# A minibinder against DprA

The starting design was a helical minibinder of 65 residues, set against the DNA-protecting protein DprA from Lachnospiraceae. The target sequence may cover just one domain of the protein. All structures and outcomes here are computational predictions, and no change in binding was measured.

Target sequence: MLPINDARYPERARSCRDNPILLYYKGKLQTFNKSVGIVGARRCTQKTKQLVASLAEEYAKNRITVVSGMAKGVDSYAHTACLRAGGYTIAVLGNGLDICYPSEHAKLKECIEKEGLLISQYPPGTRPTRYTFPERNRIISAWSDELIVVAAGKGSGAHITAKYSNYYGRKVTQFQECSSSVSASHNES

Starting design: NLEEAVEELVKALKDKDDDDHAEEVQKLYDNGEYEYLKWALYEIIQEYEDDKEIMEKIDKVLENL

In silico complex, binder last:
């Protein structure tokens, strides 16, 4: 377990309103200087997948921690690309760490546990509920210095994460799903 | 019953142009993966909490699980 007063609980998250005072974890618990949240669509074009992979790889090479929720699509592409580049990635789960959701990510979960970090505010045995996924998104925002939202549709849960990031005063960059251009929301280095 | 609830939800999701969630719901139901279906619906709720029609159909599936 990781209490809020542990040195490895990031200072950027300690100051966030309503963030958990206690987290469960599995994997390599370590300090890090900078982090980026990468969230977005559950399904996207091959070009968008390649964009996410390139962003996560670049962040990994610059020792920037990649934070996401291990969901289908953008989350998994970001985690996978970060790991392949030898980076540190953190998955925030909406259930107890002993439960794998989605079931297709059993291997990804194992890789993150081995080379990165799994965290959850929920104790072992806690199954998903209608509240746990939106509650989890707050932690992604709180643990990230900035947020990248990729190809999020109108009602996407990634917009909940973006709301929290804005509320915490974190920079939010959006990339639209466009096969020929992503420049509209790309205004930072 | 569960079959009818799933059919109604899948149709409503397709009418909203959400083939991704519709295909996932149908697949999990067809495979008998009802616990994962329940958890997938909880994840889907994030996107539809303001849509009364979709939320009613989600709740109907959950009630039959």
């Amino acid at each position: 377990m990781l209490p809020i007063n542990d040195a490895r609980y990031p200072e950027r998250a300690r100051s966030c309103r309503d963030n958990p005072i206690l987290l469960y974890y599995k994997g390599k618990l370590q300090t890090f200087n900078k982090s980026v949240g990468i969230v977005g669509a559950r399904r996207c074009t091959q070009k968008t997948k390649q964009l996410v992979a390139s962003l996560a790889e670049e962040y990994a090479k610059n020792r920037i921690t990649v934070v996401s929720g291990m969901a289908k699509g953008v989350d998994s592409y970001a985690h996978t690309a970060c790991l392949r580049a030898g980076g540190y990635t953190i998955a925030v789960l909406g259930n107890g760490l002993d439960i794998c959701y989605p079931s297709e990510h059993a291997k990804l979960k194992e890789c993150i546990e081995k080379e990165g970090l799994l965290i959850s505010q929920y104790p072992p045995g806690t199954r998903p509920t209608r509240y746990t996924f939106p509650e989890r998104n707050r932690i992604i925002s709180a643990w990230s210095d900035e947020l990248i939202v990729v190809a999020a549709g109108k009602g996407s849960g990634a917009h909940i994460t973006a709301k929290y990031s804005n509320y915490y005063g974190r920079k939010v960059t959006q990339f639209q799903e466009c096969s020929s251009s992503v420049s509209a929301s790309h205004n930072e280095s | 019953n569960l079959e009818e609830a799933v059919e109604e939800l899948v149709k409503a999701l397709k009418d909203k142009d959400d083939d991704d969630h519709a295909e996932e719901v149908q697949k999990l139901y067809d495979n008998g993966e009802y616990e994962y279906l329940k958890w997938a619906l909880y994840e889907i709720i994030q996107e539809y909490e303001d849509d009364k029609e979709i939320m009613e159909k989600i709740d109907k599936v959950l009630e039959n699980l």

The binder met the target mainly through helices 2 and 3. On helix 2, D20, E23 and E24 formed salt bridges with a basic patch made of the target's R42, R43 and K72. Helix 3 laid Y36, W39 and Y42 against the target's loops around Y101 and P128, and its far end reached the target's G155 and S156. From helix 4, D59 paired with target R130.

Each mutant was made from the best design so far and compared with it.

## Helix 3 and its surroundings

The first mutant combined W39Y, Y42F and Q46Y, and it ranked lower. Binder W39 had rested against the target's I99, Y101, R127 and P128, while binder Y42 lay along the target's P128, T129, R130 and F133. Q46 had touched target F133, P134 and I160 and hydrogen-bonded to N137. The model could not place the mutant reliably, so it was unclear whether the smaller ring at 39, the missing hydroxyl at 42 or the added bulk at 46 was responsible.

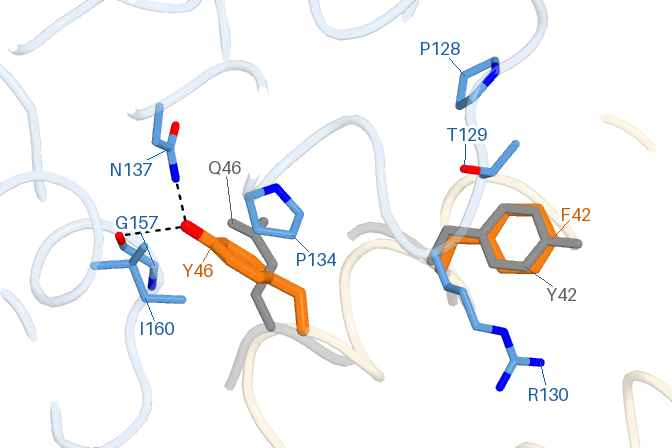
Binder mutations Q46Y and Y42F near target P128, R130, P134, N137 and I160, with old side chains in gray, new ones in orange and target residues in blue. These views use one predicted model apiece and draw its polar contacts as dashes; some don't hold up in repeat predictions, and the text doesn't count them.

W39S, tried alone, was disfavored by the calculation. Tryptophan offers a broad, flat face, well suited to covering the target's I99, Y101 and P128 and the stalk of R127. Serine is far too small to do the same. The mutant's position on the target was uncertain, but the loss of that covering surface was a likely cause.

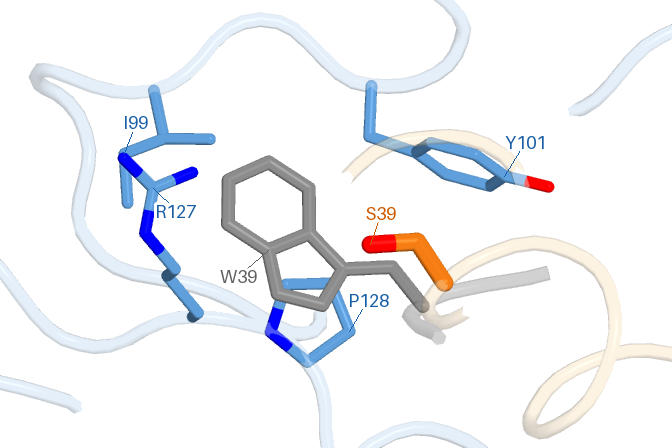
W39S on the binder, with target I99, Y101, R127 and P128.

With E47K, the binder was much less likely to bind, by the model. The glutamate had lain against the target's G155 and S156, and no dependable arrangement emerged for the lysine mutant. A long, positive side chain may have been a poor match for a spot close to target R42.

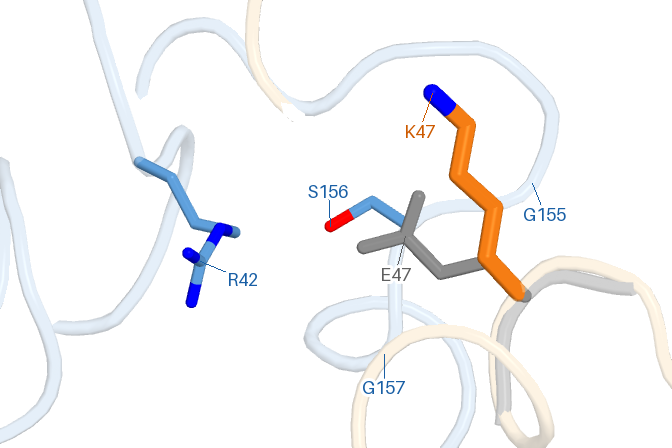
E47K, overlaid on the earlier design's pose, beside target R42, G155, S156 and G157.

The E35R mutant ranked lower. Binder E35 had formed a salt bridge with target R127, and the mutation put a positive charge where the negative partner had been. Repulsion between the arginines was a plausible reason, although the predicted complex was too uncertain to show it.

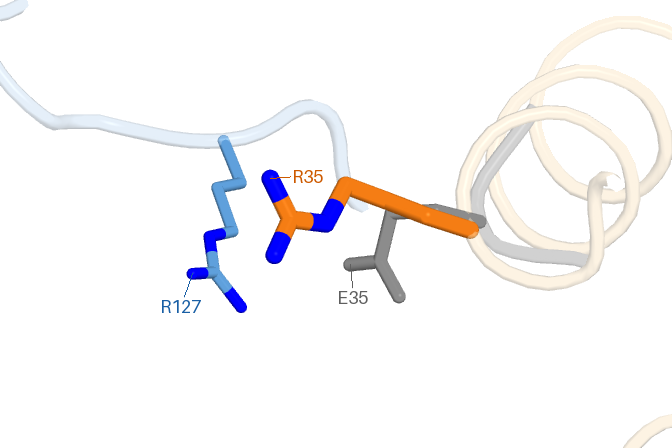
E35R on the binder and R127 on the target.

W39D was strongly disfavored by the calculation, and the mutant had no well-defined position on the target. Like serine, aspartate gave up the ring that had covered target I99, Y101 and P128. It also brought a charge to a largely nonpolar spot, where shedding water is costly. That may explain why it fared worse than serine, even with target R127 nearby.

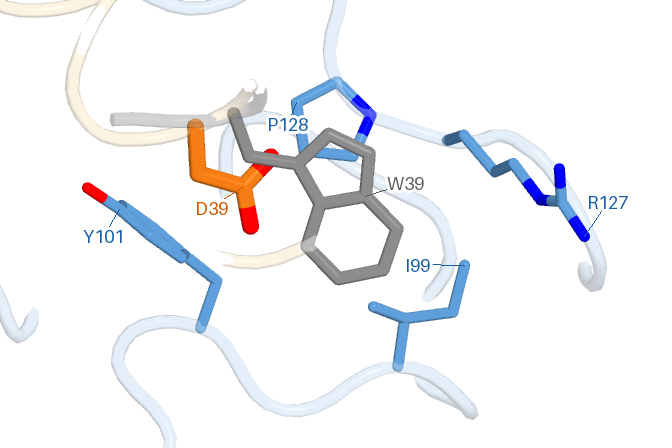
W39D, superimposed on the earlier design's pose, among target I99, Y101, R127 and P128.

A mutant carrying E23L, Y36H and E47Q was less likely to bind, by the model. Leucine could not keep the salt bridge from binder E23 to target R43. Histidine offered a smaller ring than the tyrosine that had leaned on target Y101 and S103, and glutamine removed the charge beside target G155 and S156 while keeping the length. The binding geometry was unresolved, and the effects could not be separated.

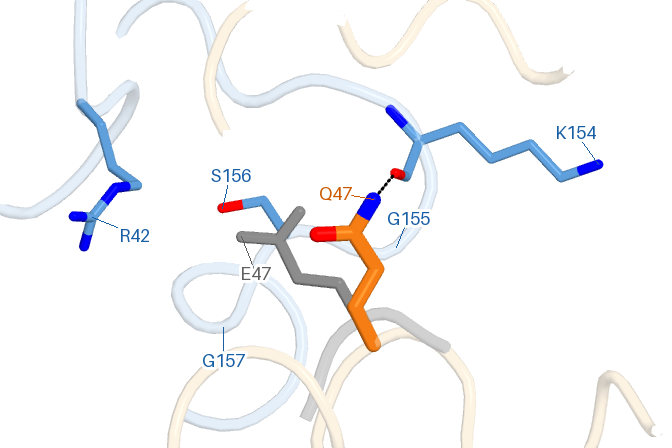
E47Q next to target R42 and the loop from K154 to G157.

Together, I45V, E47D and L62M ranked lower. Binder I45 had rested against target R130, which L62 only grazed, and E47 had sat by target G155 and S156. Each mutation was chemically mild, with the first two shortening a side chain by one carbon. Still, the model found no trustworthy fit, and the old contacts did not single out a cause.

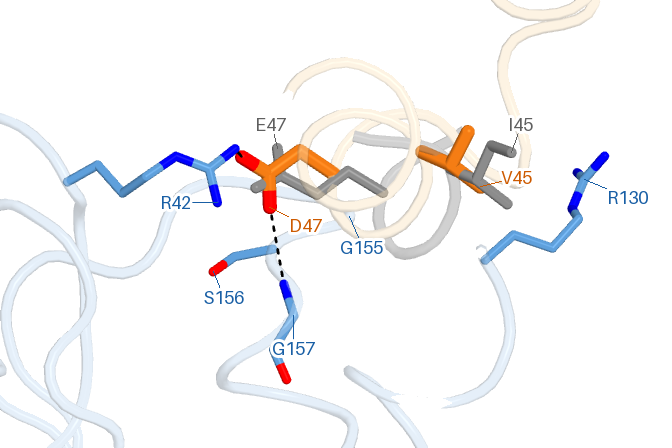
E47D and I45V, with target R42, R130, G155, S156 and G157.

The combination of E24V, E35S and Y42F ranked far lower. It removed the acid that had bridged to target R42 and K72 and the one that had paired with target R127, along with the hydroxyl of binder Y42. Losing charge pairs in separate parts of the interface could account for the drop, though the mutant's placement was unreliable and none of these mutations was tried alone. The starting design remained the best design so far.

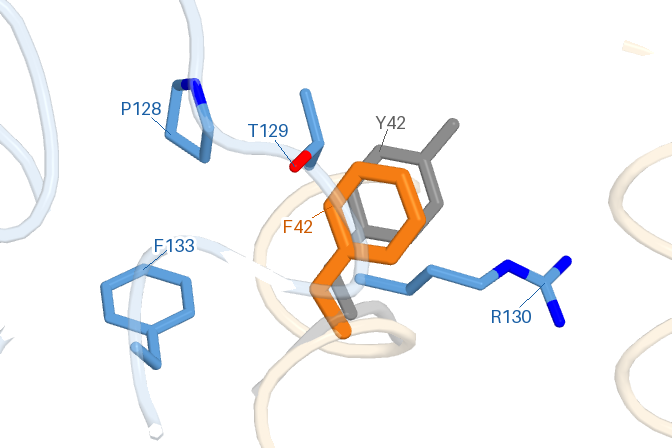
Y42F, laid onto the earlier design's pose, beside target P128, T129, R130 and F133.

## Around target R42 and the G155 loop

H21F was favored by the calculation and became the best design so far. The histidine had hydrogen-bonded to target R42 and lain against it, whereas the phenylalanine only brushed it. Binder D20 also lost its salt bridge to that arginine. Elsewhere, binder E24 settled against target K72 and Q46 against target G157. The contacts at position 21 did not explain the gain, which may have come from a small shift in how the binder sat.

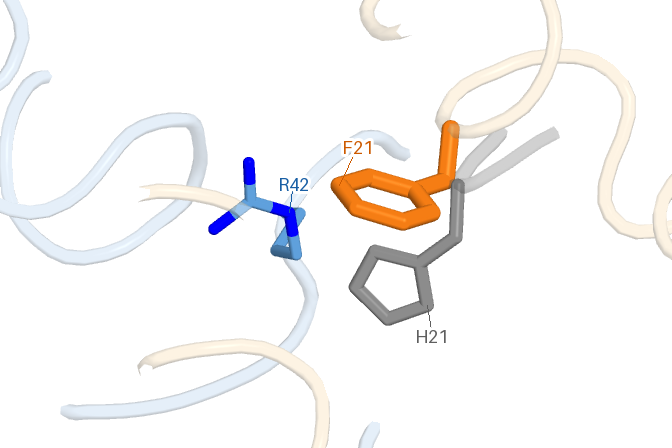
H21F on the binder, next to target R42.

Added to that design, E47N ranked higher and was carried forward. Asparagine kept the contact with target G155 and S156 and added a hydrogen bond to the backbone of G157, although binder Y36 lost one to the backbone of target C100. Glycine-rich loops leave their main chain exposed, and a short, neutral amide that can both donate and accept hydrogen bonds probably suited this one.

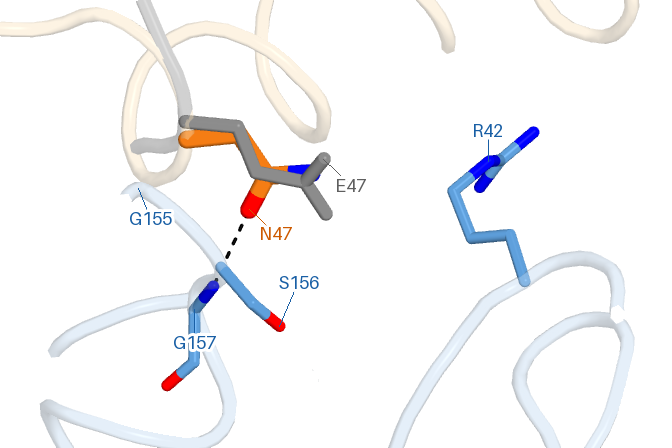
E47N with target R42, G155, S156 and G157.

The next mutant, with L9V, Q46S and K60E, was more likely to bind, by the model, and all three mutations were kept. Binder positions 9 and 60 had no consistent contact with the target before or after. S46 touched only target P134, giving up the glutamine's contacts with F133, G157 and I160 and its hydrogen bond to N137. Binder D20 gained a salt bridge to target K72 and F21 came to rest on target R42, while binder E43 stopped leaning on target Y101.

A smaller residue at 46 may have let helix 2 seat more closely, or K60E may have helped by making the binder more negative toward a basic surface. No mutant isolated either effect.

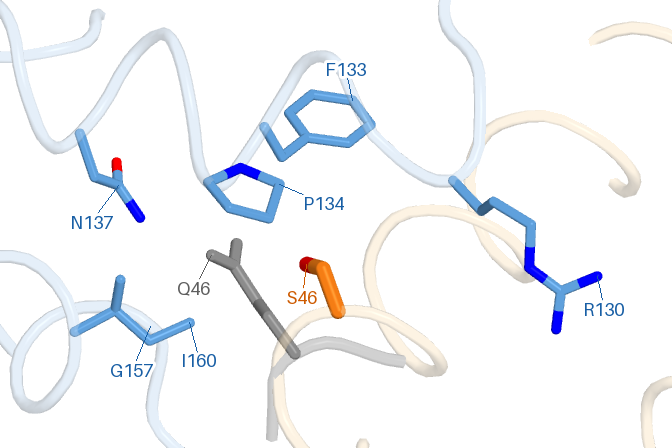
Q46S with target R130, F133, P134, N137, G157 and I160.

## Helix 2 and the charged residues facing it

K27R ranked higher and joined the best design so far. The lysine had made no lasting contact with the target, but the arginine formed a salt bridge with target E104. Meanwhile, binder Y42 slipped off target P128. The charge at position 27 was unchanged, so the benefit probably came from arginine's longer reach and its broad guanidinium group, which pairs well with a carboxylate.

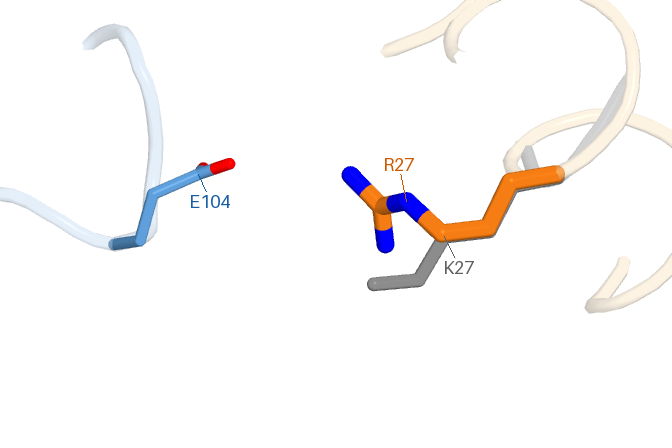
K27R on the binder and E104 on the target.

The calculation strongly disfavored E23V. The glutamate's salt bridge to target R43 disappeared, and valine made no regular contact in its place. Binder Y42 picked up contacts with target P128 and F133, and N47 bonded to the backbone of target G157, while Y36 lost its bond to the backbone of target C100, which the best design so far had regained. The new contacts evidently did not make up for the missing charge pair.

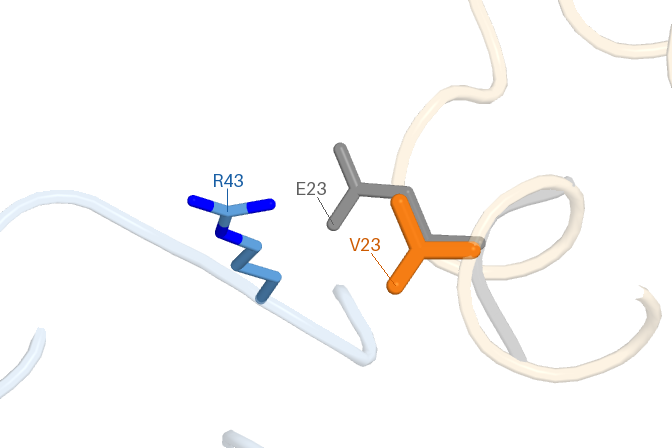
E23V on the binder, opposite target R43.

A mutant with D20Q, F21L and Y42F was much less likely to bind, by the model. Binder D20 had by then been forming salt bridges with target R42, R43 and K72, which a neutral glutamine could not reproduce. Leucine replaced the ring that had lain on target R42, and binder position 42 lost its hydroxyl beside target T129 and R130. The lost charge was a reasonable suspect, but with several mutations and an uncertain complex it could not be confirmed.

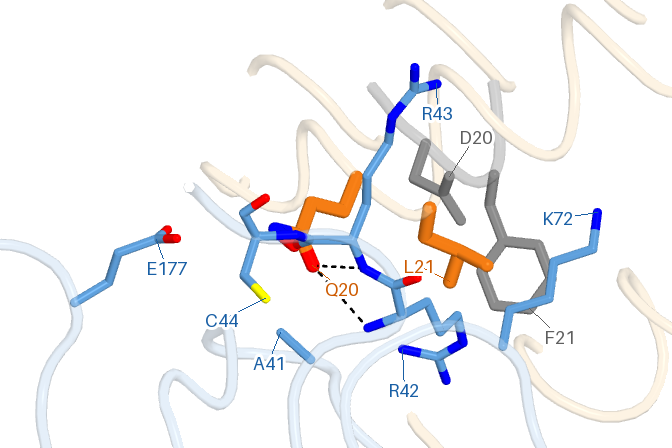
D20Q and F21L near target R42, R43, C44, K72 and E177.

E23T ranked far lower. Threonine, like valine, failed to engage target R43, and the same new contacts appeared at binder Y42 and N47. This time Y36 kept its backbone bond, so that bond was unlikely to be the common cause. Position 23 seemed to need the charge and reach of glutamate, for which a hydroxyl was no substitute. Both replacements were also beta-branched, a shape that helices accommodate poorly.

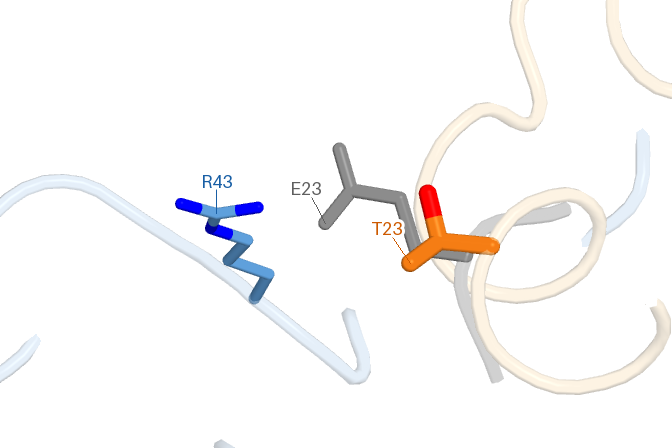
E23T on the binder, with target R43.

D20Q, E35D and A40L together were strongly disfavored by the calculation. D20Q again took away the charge facing the target's R42, R43 and K72. E35D shortened the acid that had reached target R127, and A40L added bulk where alanine had only skimmed target Y101. The model could not settle on a fit. Both mutants containing D20Q fared badly, which suggested that the aspartate mattered without proving it.

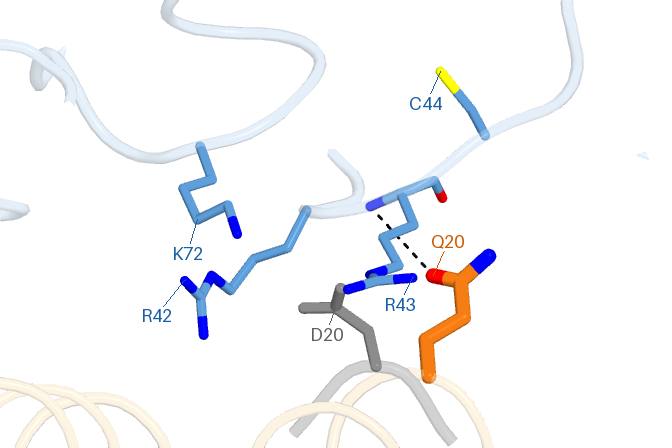
D20Q with target R42, R43, C44 and K72.

## The end of helix 3

With N47D, the design ranked far lower. The asparagine had been touching target S156 and, in this design, hydrogen-bonding to the backbone of G155. Aspartate bonded to the backbone of target G157 and formed a salt bridge with target R42, while binder Y42 and E43 gained contacts with target P128 and Y101, respectively. However, binder D20 and E24 both lost their salt bridges to target R42, and E23 lost its bridge to target R43. The new acid appeared to compete for the arginine, gaining a local charge pair at the expense of helix 2's network.

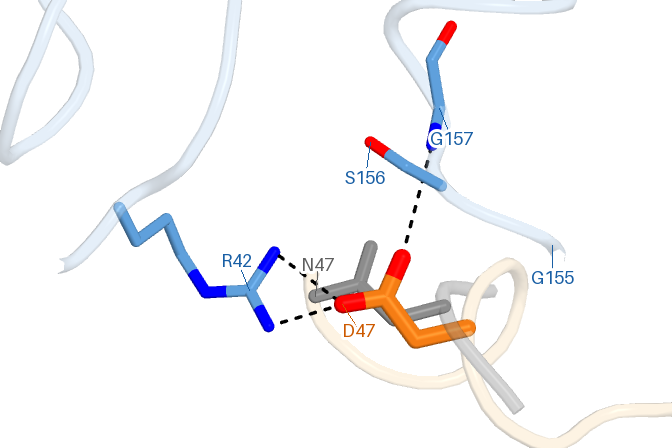
N47D, with the previous binder laid onto the new pose, near target R42, G155, S156 and G157.

## The whole interface

The best design overall carried L9V, H21F, K27R, Q46S, E47N and K60E. It ranked far higher than the starting design, and its interface was predicted with confidence.

Final design: NLEEAVEEVVKALKDKDDDDFAEEVQRLYDNGEYEYLKWALYEIISNYEDDKEIMEKIDEVLENL

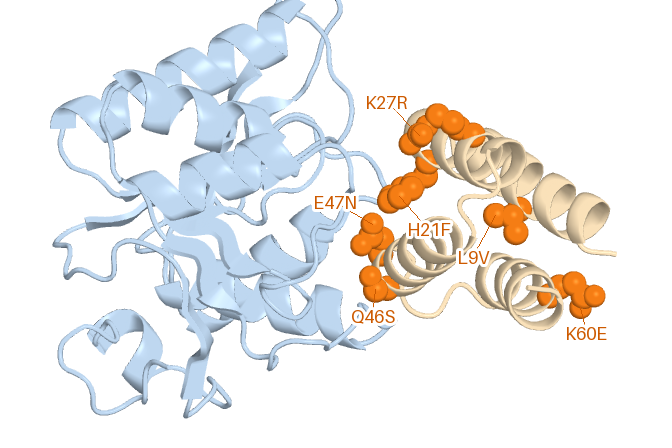
The final complex, with the target in pale blue, the binder in pale orange and side chains that differ from the start as orange spheres.

## What the target wants from a binder

The predictions favored acids on helix 2 facing the target's R42, R43 and K72. The evidence was clearest for binder E23, while D20 and E24 were changed only alongside other residues. Phenylalanine was preferred to histidine at binder position 21, and arginine to lysine at 27, where it reached target E104.

On helix 3, the model favored the large aromatic face of W39 over target I99, Y101 and P128, with an acid at 35 for target R127. Binder Y36, Y42, E43 and I45 also lined the interface, and E49 and D59 paired with target K163 and R130, though none was tested alone. A small serine was compatible with position 46, and a short, neutral asparagine did best at 47, against the target's glycine-rich loop.

The changes to avoid, by these predictions, were a small or charged residue in place of W39, a positive charge at 35, loss of the acid at 23, and lysine or aspartate at 47. An added salt bridge was favored when it engaged a fresh partner, as with target E104, and disfavored when it seemed to draw target R42 away from the acids already holding it.